# Binding a greasy patch with charged edges: an antibody Fv against a YqcC-like domain

## The site and the starting design

The target is a YqcC-like domain-containing protein from Gammaproteobacteria. Its binding site poses a mixed chemical problem. The middle is greasy, built from residues such as F41, W51, F56, M60, M63, I74, L76, P78 and M79. Around it sit charged residues of both signs: R38, K59, E62, E82, K108, R109 and E110. A binder has to cover the hydrophobic surface without leaving those charges poorly matched.

Target sequence: MSTKHQQLPLLLNALTTALRASNLWQIEQPSTSALASRQPFCIDTLSFAQWLQFIFIEKMQEMLKKNLALPTQISLCPMAEEAFKEKGNTAAELINVIADIDELLSGKREQHLYVR

The binder is an antibody Fv, with residues numbered sequentially along each chain.

Starting design, VH and VL: VH: QVQLVQSGAEVKKPGASVKVSCKASGYTSSFSYISWVRQAPGQGIEWMGWIRPYSGNTNYAQKVQGRVTMTTDRSTSTAYMDLRSLRSDDTAVYYCARPGSPYEDGPFFGFGMGVWGQGTTVTVSS VL: DVVMTQSPLSLPVTLGQPASISCRSSQSLEIWPGLTGLNWFQQRPGQSPRRLIYKASDRSSGVPDRFSGSGSGTDFTLKISRVEAEDVGFYYCMQTAERPYTFGGGTKVEIK

Folding the sequences together gives this model.
Amino acid sequence: MSTKHQQLPLLLNALTTALRASNLWQIEQPSTSALASRQPFCIDTLSFAQWLQFIFIEKMQEMLKKNLALPTQISLCPMAEEAFKEKGNTAAELINVIADIDELLSGKREQHLYVR
Amino acid sequence: QVQLVQSGAEVKKPGASVKVSCKASGYTSSFSYISWVRQAPGQGIEWMGWIRPYSGNTNYAQKVQGRVTMTTDRSTSTAYMDLRSLRSDDTAVYYCARPGSPYEDGPFFGFGMGVWGQGTTVTVSS
Amino acid sequence: DVVMTQSPLSLPVTLGQPASISCRSSQSLEIWPGLTGLNWFQQRPGQSPRRLIYKASDRSSGVPDRFSGSGSGTDFTLKISRVEAEDVGFYYCMQTAERPYTFGGGTKVEIK
């Protein structure tokens, strides 16, 4: 079990917590067709928060359960900054968790640490 | 629509340096990233590396590691590739490439080569 | 480094007929389930490369639907359903699953 396999579950839980704290976690699942979009980030059918909740977290958890190799070339934080730009400092913890995930998986942080 | 315009052709002697510019128009997001490749005469295409303008983070191909520096100037929407200690086998057309939008190719950087510059011929000869 | 092997190296074709180019990698290009780091580029004579396909099978914007990509793991194919005169040039596969990113050696498509 690699360090990434040990630490990613903690960061996914932190991401879930941050999405809920930002009122971006939703109970109702998007339609099957919305989830099947082939566009980057499902940009035509999902918000970035929905993509994190229903696509990204689900796929990472599946890979962890199956003990599959994790991605090493991921960069979510630029999209997070664009998607959450209207929220200002209220998205700081969310963006920081996303940056922590980028750093864990890719080895480089793409975002400066936000301070509330 | 994003367009990439590169600097003009260069003729250099072995041991010199060259700095190629790549100016973007139409789209200037801090989330863009720029890749650099080269193509020697009559040869295939070789990836040199990429830079993320926002963070300044770079990834260089091992073959050019230590001789290349990639930088950006966000105020002018221009990327630069500086290749030092030139050798005759550095003779090539150098291309920059970037995504056409901030969301193109999704969460995995390295897919953002949808828009290409016109190329810059660099000739290294004694 | 991931080695990308294209075949054929030269592909003479007849206008209106299909063409097929193979690309094989020395290791799997799957980044995660359902995501493959394989791209196809076209370089017409005297022009910059142009991306045709990414993620093994997704067409870039503005690319005609006569171009299609398929394959997974280590074995990939670019198909042109009906070759047109403007399709003459070089075609390259490229992997983005592992750094350094690497290209195939190219396939020259020319009209018989």

In the starting model, VH P107 and F108 in CDR-H3 covered greasy target residues, as did VL W32 in CDR-L1. VH R52 in CDR-H2 formed a salt bridge with target E110, and VL D58 in CDR-L2 formed one with target R38. The structures and the binding effects described here are all computed, not measured, and experiments could disagree with them.

## CDR-H1, CDR-H2 and CDR-H3 across the site

Round 1 combined two VH mutations, R52S in CDR-H2 and P107Y in CDR-H3. The pair was disfavored by the calculation, so the starting design remained the best design so far. R52 had paired with target E110, while P107 had packed against F41 and W51 and shared a backbone-to-backbone hydrogen bond with S75. The new side chains could not be placed reliably. One likely factor is that serine has no charge to offer E110, but the two changes cannot be separated.

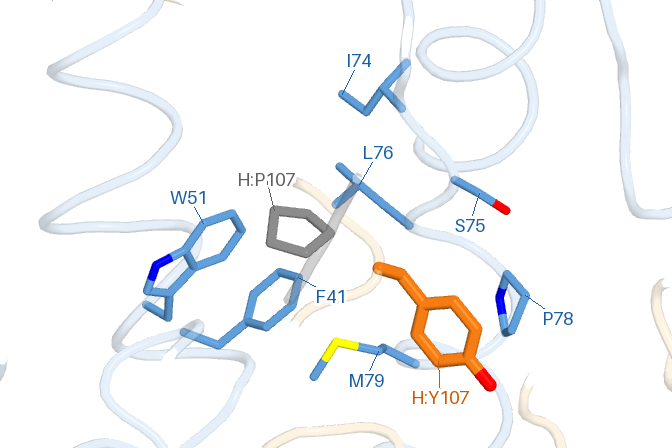
Close-up of VH P107Y near target residues F41, W51, S75 and M79, with the old side chain in gray, the new one in orange and the target's residues in blue. Dashes in these pictures mark polar contacts in a single prediction; the text goes by what most predictions agree on, which may be fewer bonds.

Round 2 made a single VH mutation, F31N in CDR-H1. Predicted binding was essentially unchanged, and the mutation was not carried forward. F31 had packed on target P78 and E82; the model gave no dependable placement for N31. A polar side chain may be affordable here because the spot is partly greasy and partly acidic.

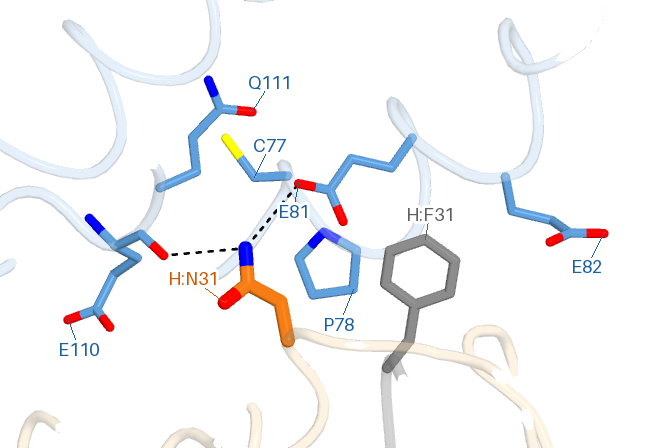
Close-up of VH F31N near target residues P78, E81 and E82.

Round 3 brought together VH Y54W in CDR-H2, VH P107K and F108P in CDR-H3, and VL D58M in CDR-L2. The combination was predicted to bind more weakly and was set aside. Before the change, Y54 packed on target E81 and Q111 and hydrogen-bonded to Q111, P107 covered F41 and W51, F108 packed on P71 and I74, and D58 paired with R38. None of the replacements had a trustworthy modelled position. Methionine cannot replace aspartate's charge opposite R38, which may be part of the cost, though no single mutation can be blamed.

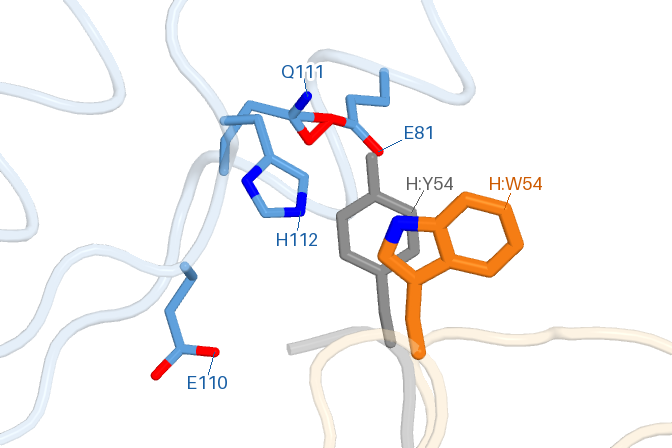
Close-up of VH Y54W, with the variant laid onto the earlier design's pose, near target residues E81, E110, Q111 and H112.

## CDR-H2 beside K108 and E110

Round 4 tested VH S55G in CDR-H2 on its own. It was favored by the calculation and became the best design so far. S55 had hydrogen-bonded to target E110, whereas G55 made only slight contact with H112. Nearby, VH N57 lost its contacts with K108 and R109, while the backbone of VL P33 gained a hydrogen bond to K59. Most of these changes are losses, so the contacts do not explain the improvement.

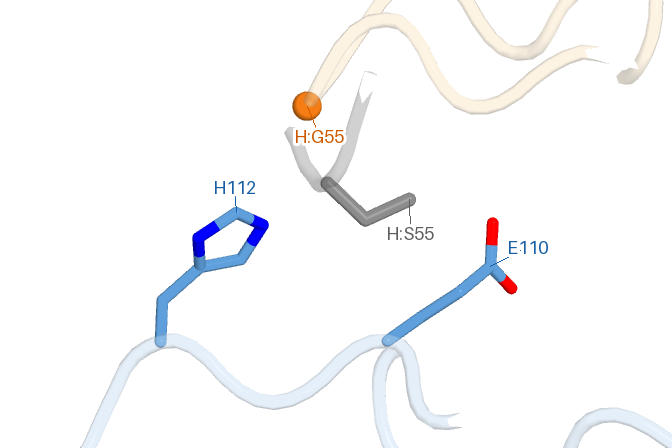
Close-up of VH S55G near target residues E110 and H112.

Round 5 made one VH mutation, N57L, also in CDR-H2. Computed binding went down, and the S55G design was kept. N57 had both packed on target E110 and hydrogen-bonded to it; L57 kept the packing but lost the hydrogen bond. VH R52 also lost a hydrogen bond to S75. The likely reason is polarity, since leucine's side chain cannot hydrogen-bond to a charged glutamate.

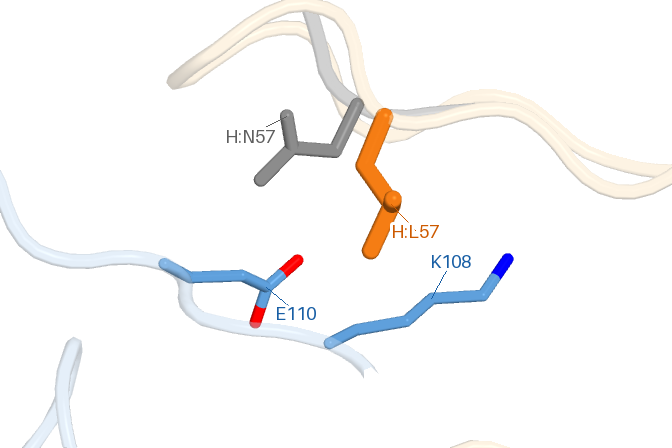
Close-up of VH N57L near target residues K108 and E110.

## The light-chain loops and VH Y33

Round 6 joined VH Y33V in CDR-H1 and VH G106P in CDR-H3 with VL W32F and P33L in CDR-L1. The set was predicted to be severely damaging and was dropped. W32 had been packed among target W51, F56, K59, M60 and M63, and P33 held a backbone hydrogen bond to K59 while packing on M63. Y33 and G106 made only light contact, with S75 and E110 and with P40 and F41 respectively. The mutated positions could not be modelled reliably, so the contacts do not show which change did the harm.

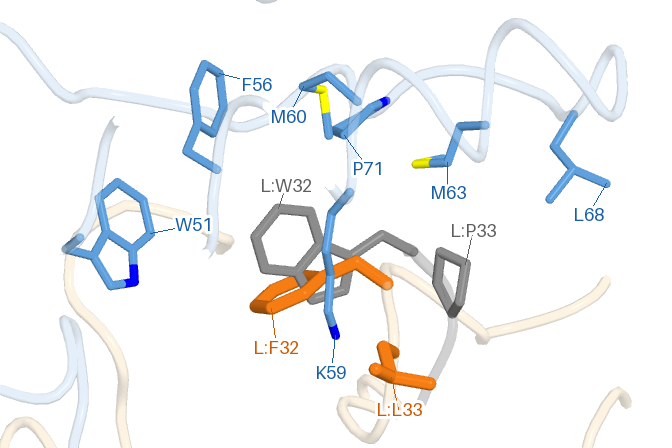
Close-up of VL W32F and P33L, with the variant laid onto the earlier design's pose, near target residues W51, F56, K59, M60 and M63.

Round 7 changed a single VL residue in CDR-L3, A97G. Predicted binding was greatly reduced, and the mutation was rejected. A97 had only brushed against target T72 and Q73, and G97 had no reliable placement. So small a contact does not account for so large a loss; glycine's extra backbone flexibility is one possible cause.

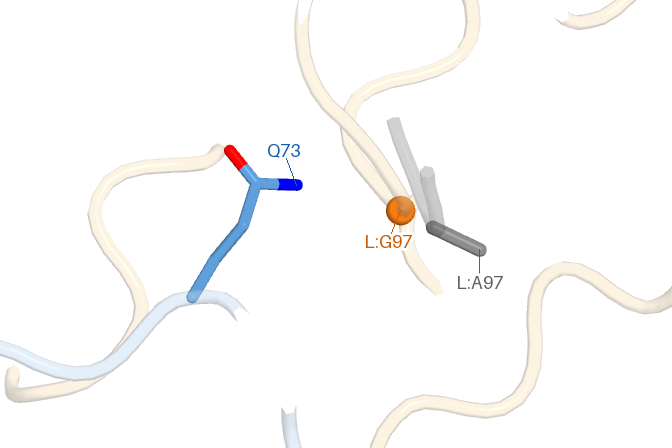
Close-up of VL A97G near target residue Q73.

Round 8 returned to VH Y33 in CDR-H1, this time with Y33L alone. It was predicted to bind more weakly, and the best design so far stood. Y33's light contact with target S75 and E110 disappeared, and L33 made no lasting contact of its own. In VL, W32 moved from F56 toward P71, and P33 lost its backbone hydrogen bond to K59. Leucine, being nonpolar, is probably a poorer neighbor for polar S75 and charged E110.

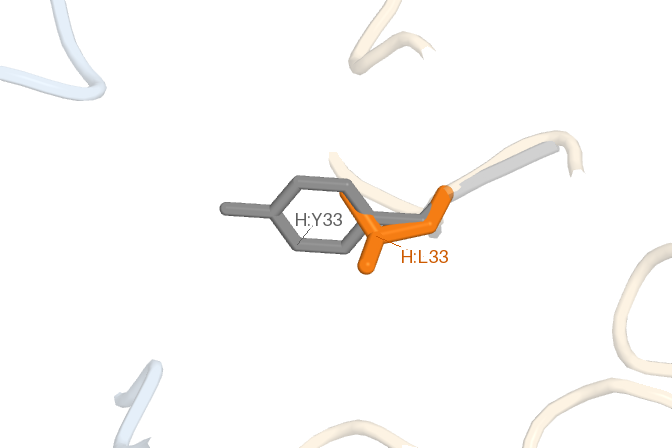
Close-up of VH Y33L, with the old binder laid onto the new pose and no target residue close enough to be drawn.

## CDR-H1, CDR-L1 and the tip of CDR-H3

Round 9 revisited the CDR-H1 position from round 2 with VH F31I. Predicted binding improved, and this became the best design so far. F31 had packed on target P78 and E82; I31 packed on P78 and M79 instead. Isoleucine is both compact and greasy, which may suit this patch better than phenylalanine, which is bulkier, or asparagine, which is polar.

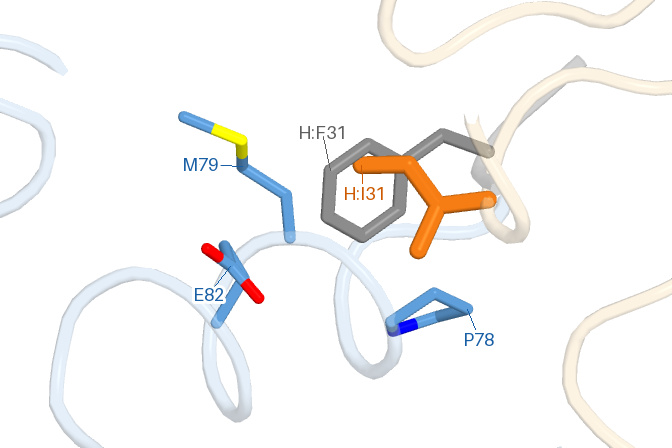
Close-up of VH F31I near target residues P78, M79 and E82.

Round 10 paired two VL mutations in CDR-L1, W32F and P33V. The pair was disfavored by the calculation and not adopted. F32 still packed on target K59, M60 and M63 and reached P71, but it no longer touched F56. V33 stayed against M63 without the backbone hydrogen bond to K59. Phenylalanine's smaller ring probably covers less of the greasy surface, although P33V may also have contributed.

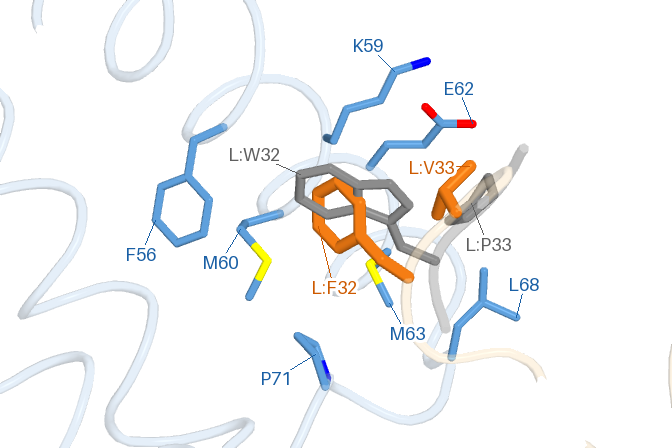
Close-up of VL W32F and P33V near target residues F56, K59, M60, M63 and P71.

Round 11 combined two VH mutations in CDR-H3, D105S and F109P. Computed binding went up, and the double mutant was carried forward. D105 had made no steady contact, and S105 only grazed target F41. F109 had packed on Q73, I74 and S75, while P109 touched only S75. In CDR-H1, S30 gained a hydrogen bond to E82, and Y33 gained one to S75 along with packing on E110. These new polar contacts may outweigh the lost bulk, but the two mutations cannot be credited separately.

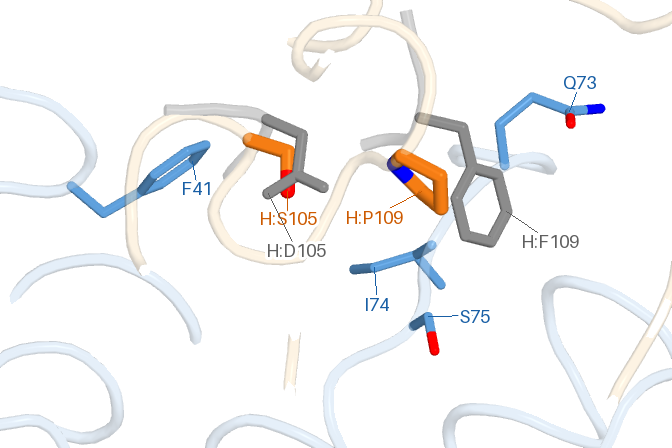
Close-up of VH D105S and F109P near target residues F41, Q73, I74 and S75.

## The core of CDR-H3

Round 12 combined VH W50P in CDR-H2, VH G106L and F108G in CDR-H3, and VL Y101I in CDR-L3. This set was strongly disfavored by the calculation, leaving the best design so far in place. F108 had packed on target F41 and I74. W50, G106 and Y101 had made only slight contacts, with E110, with F41 and M79, and with Q73 in turn. None of the new residues could be placed with confidence. Glycine has no side chain to cover F41 and I74, which may explain part of the loss.

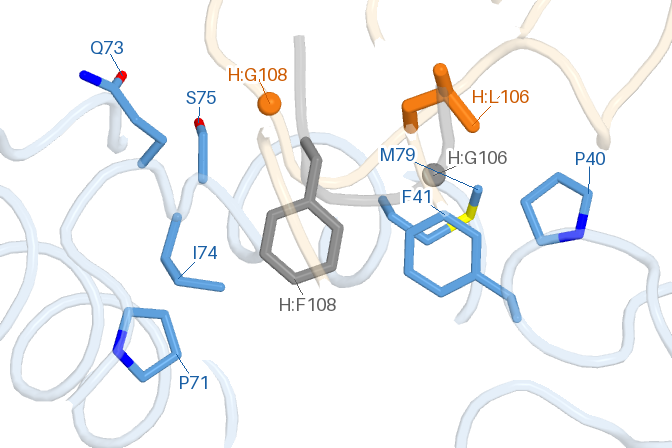
Close-up of VH G106L and F108G near target residues F41, I74, S75 and M79.

Round 13 made two VH mutations in CDR-H3, S105A and F108Y. The pair was predicted to be highly damaging and was discarded. Y108 packed on target Q73 rather than on F41 and I74, and A105 lost S105's faint contact with F41. Farther away, Y33 lost its contacts with S75 and E110, and R52 lost a hydrogen bond to the backbone of E110. Tyrosine's added hydroxyl may fit poorly against the greasy F41 and I74, though S105A was changed too.

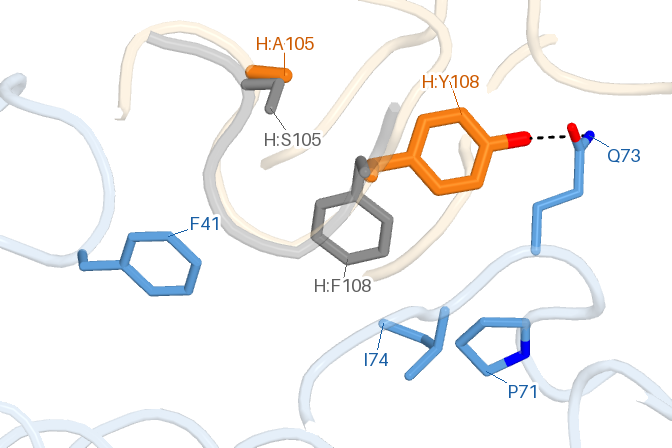
Close-up of VH S105A and F108Y near target residues F41, P71, Q73 and I74.

Round 14 put VH Y33R in CDR-H1 together with VH G106L and P109A in CDR-H3 and VL S57A in CDR-L2. Predicted binding fell sharply, and the set was not kept. Some contacts looked good: R33 formed a salt bridge with target E110 and kept a hydrogen bond to S75, and L106 packed on F41 and M79. Against that, P109 lost S75, S57 lost its slight contact with R38, VH P107 lost M79, and VL W32 lost W51. The added bulk of L106 may have disturbed its greasy neighbors, but the four changes cannot be untangled.

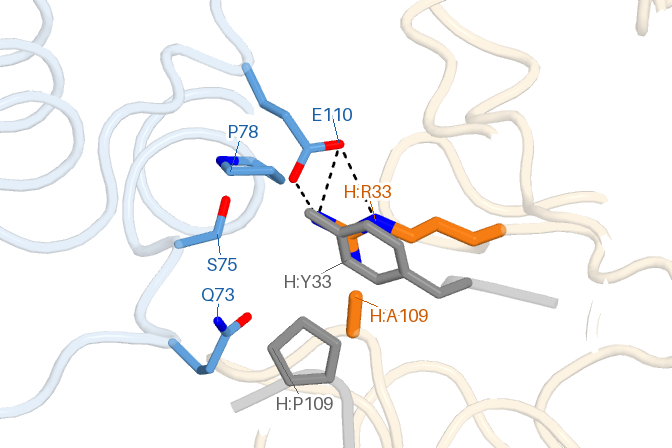
Close-up of VH Y33R and P109A near target residues Q73, S75, P78 and E110.

## The acidic rim and the K108 edge

Round 15 joined VH P102K and Y103H in CDR-H3 with VL P33V in CDR-L1 and VL R99D in CDR-L3. The combination was predicted to be advantageous and became the best design so far. P102 had made no steady contact, whereas K102 formed a salt bridge with target E82. H103 still packed on I43, and V33 kept its backbone hydrogen bond to K59. D99 gave up R99's hydrogen bond to Q73. The opposite charges of K102 and E82 offer a plausible reason for the gain, but the other three mutations may have helped or hurt.

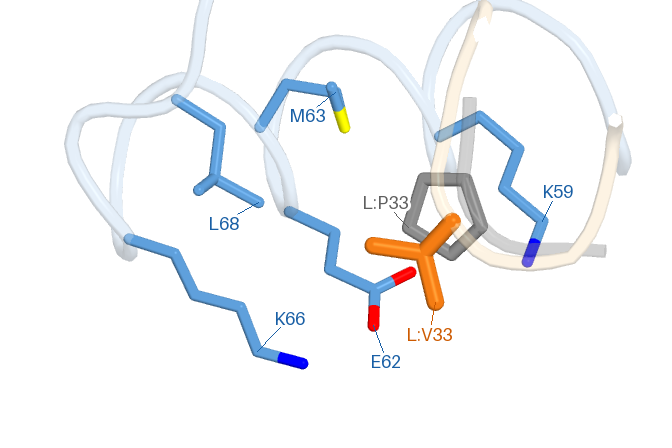
Close-up of VL P33V near target residues K59, E62, M63 and L68.

Round 16 tested VH N59Y in CDR-H2 alone. It was predicted to be tolerated, with no real change in binding, and was not adopted. Both N59 and Y59 packed on target K108. Side-chain size probably matters little at this contact.

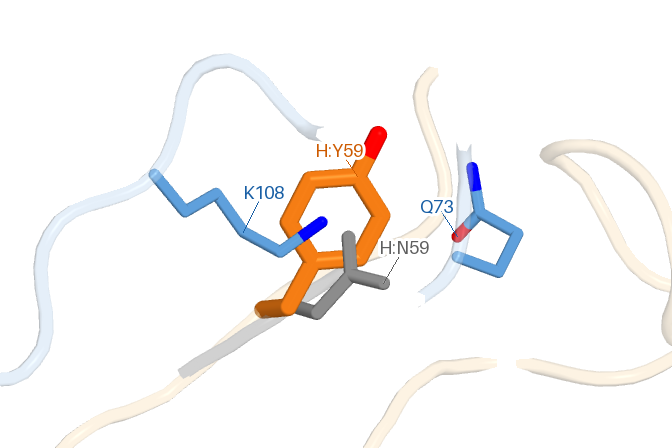
Close-up of VH N59Y near target residues Q73 and K108.

## The final design

The round 15 design finished as the overall best, and its predicted binding is far better than that of the starting design. It carries F31I, S55G, P102K, Y103H, D105S and F109P in VH, and P33V and R99D in VL.

Final design, VH and VL: VH: QVQLVQSGAEVKKPGASVKVSCKASGYTSSISYISWVRQAPGQGIEWMGWIRPYGGNTNYAQKVQGRVTMTTDRSTSTAYMDLRSLRSDDTAVYYCARPGSKHESGPFPGFGMGVWGQGTTVTVSS VL: DVVMTQSPLSLPVTLGQPASISCRSSQSLEIWVGLTGLNWFQQRPGQSPRRLIYKASDRSSGVPDRFSGSGSGTDFTLKISRVEAEDVGFYYCMQTAEDPYTFGGGTKVEIK

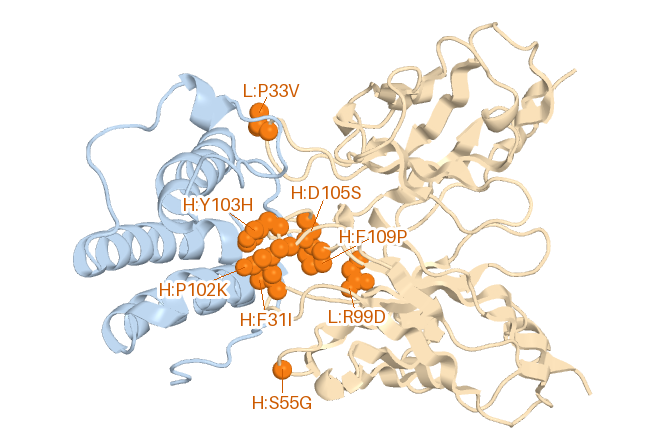
The whole final complex, with the target in pale blue, the binder in pale orange and the side chains that differ from the start shown as orange spheres.

## What this target wants from a binder

The predictions favor a greasy center with matched charges around it. In the final model, VH P107 and F108 cover target F41 and I74, and P107 also reaches W51, L76 and M79. Every replacement tried at these two positions lost, including tyrosine at both, but always alongside other mutations. Keeping proline and phenylalanine is therefore the cautious choice. The same applies to VL W32, which spans W51 through M63: phenylalanine there appeared only in losing combinations. Its neighbor, VL 33, is less clear, since valine appeared in both a losing and a winning set.

The firmest lessons come from mutations made alone. At VH 31, beside P78 and M79, compact, greasy isoleucine is favored over phenylalanine, while asparagine merely matches phenylalanine. VH 55 favors glycine over serine, and VH 57 favors polar asparagine over leucine next to E110. VH Y33 should not become leucine, and VL A97 should not become glycine. VH 59, against K108, accepts asparagine or tyrosine.

At the rim, the predictions favor positive side chains facing target acids: VH R52 toward E110 and K102 toward E82. The evidence for both comes from combined mutations. Charge alone is not enough, because Y33R gained a salt bridge to E110 within a set that lost badly. Finally, it seems wise to avoid bulk at VH G106, where leucine and proline appeared only in heavily disfavored combinations, though neither was tested alone.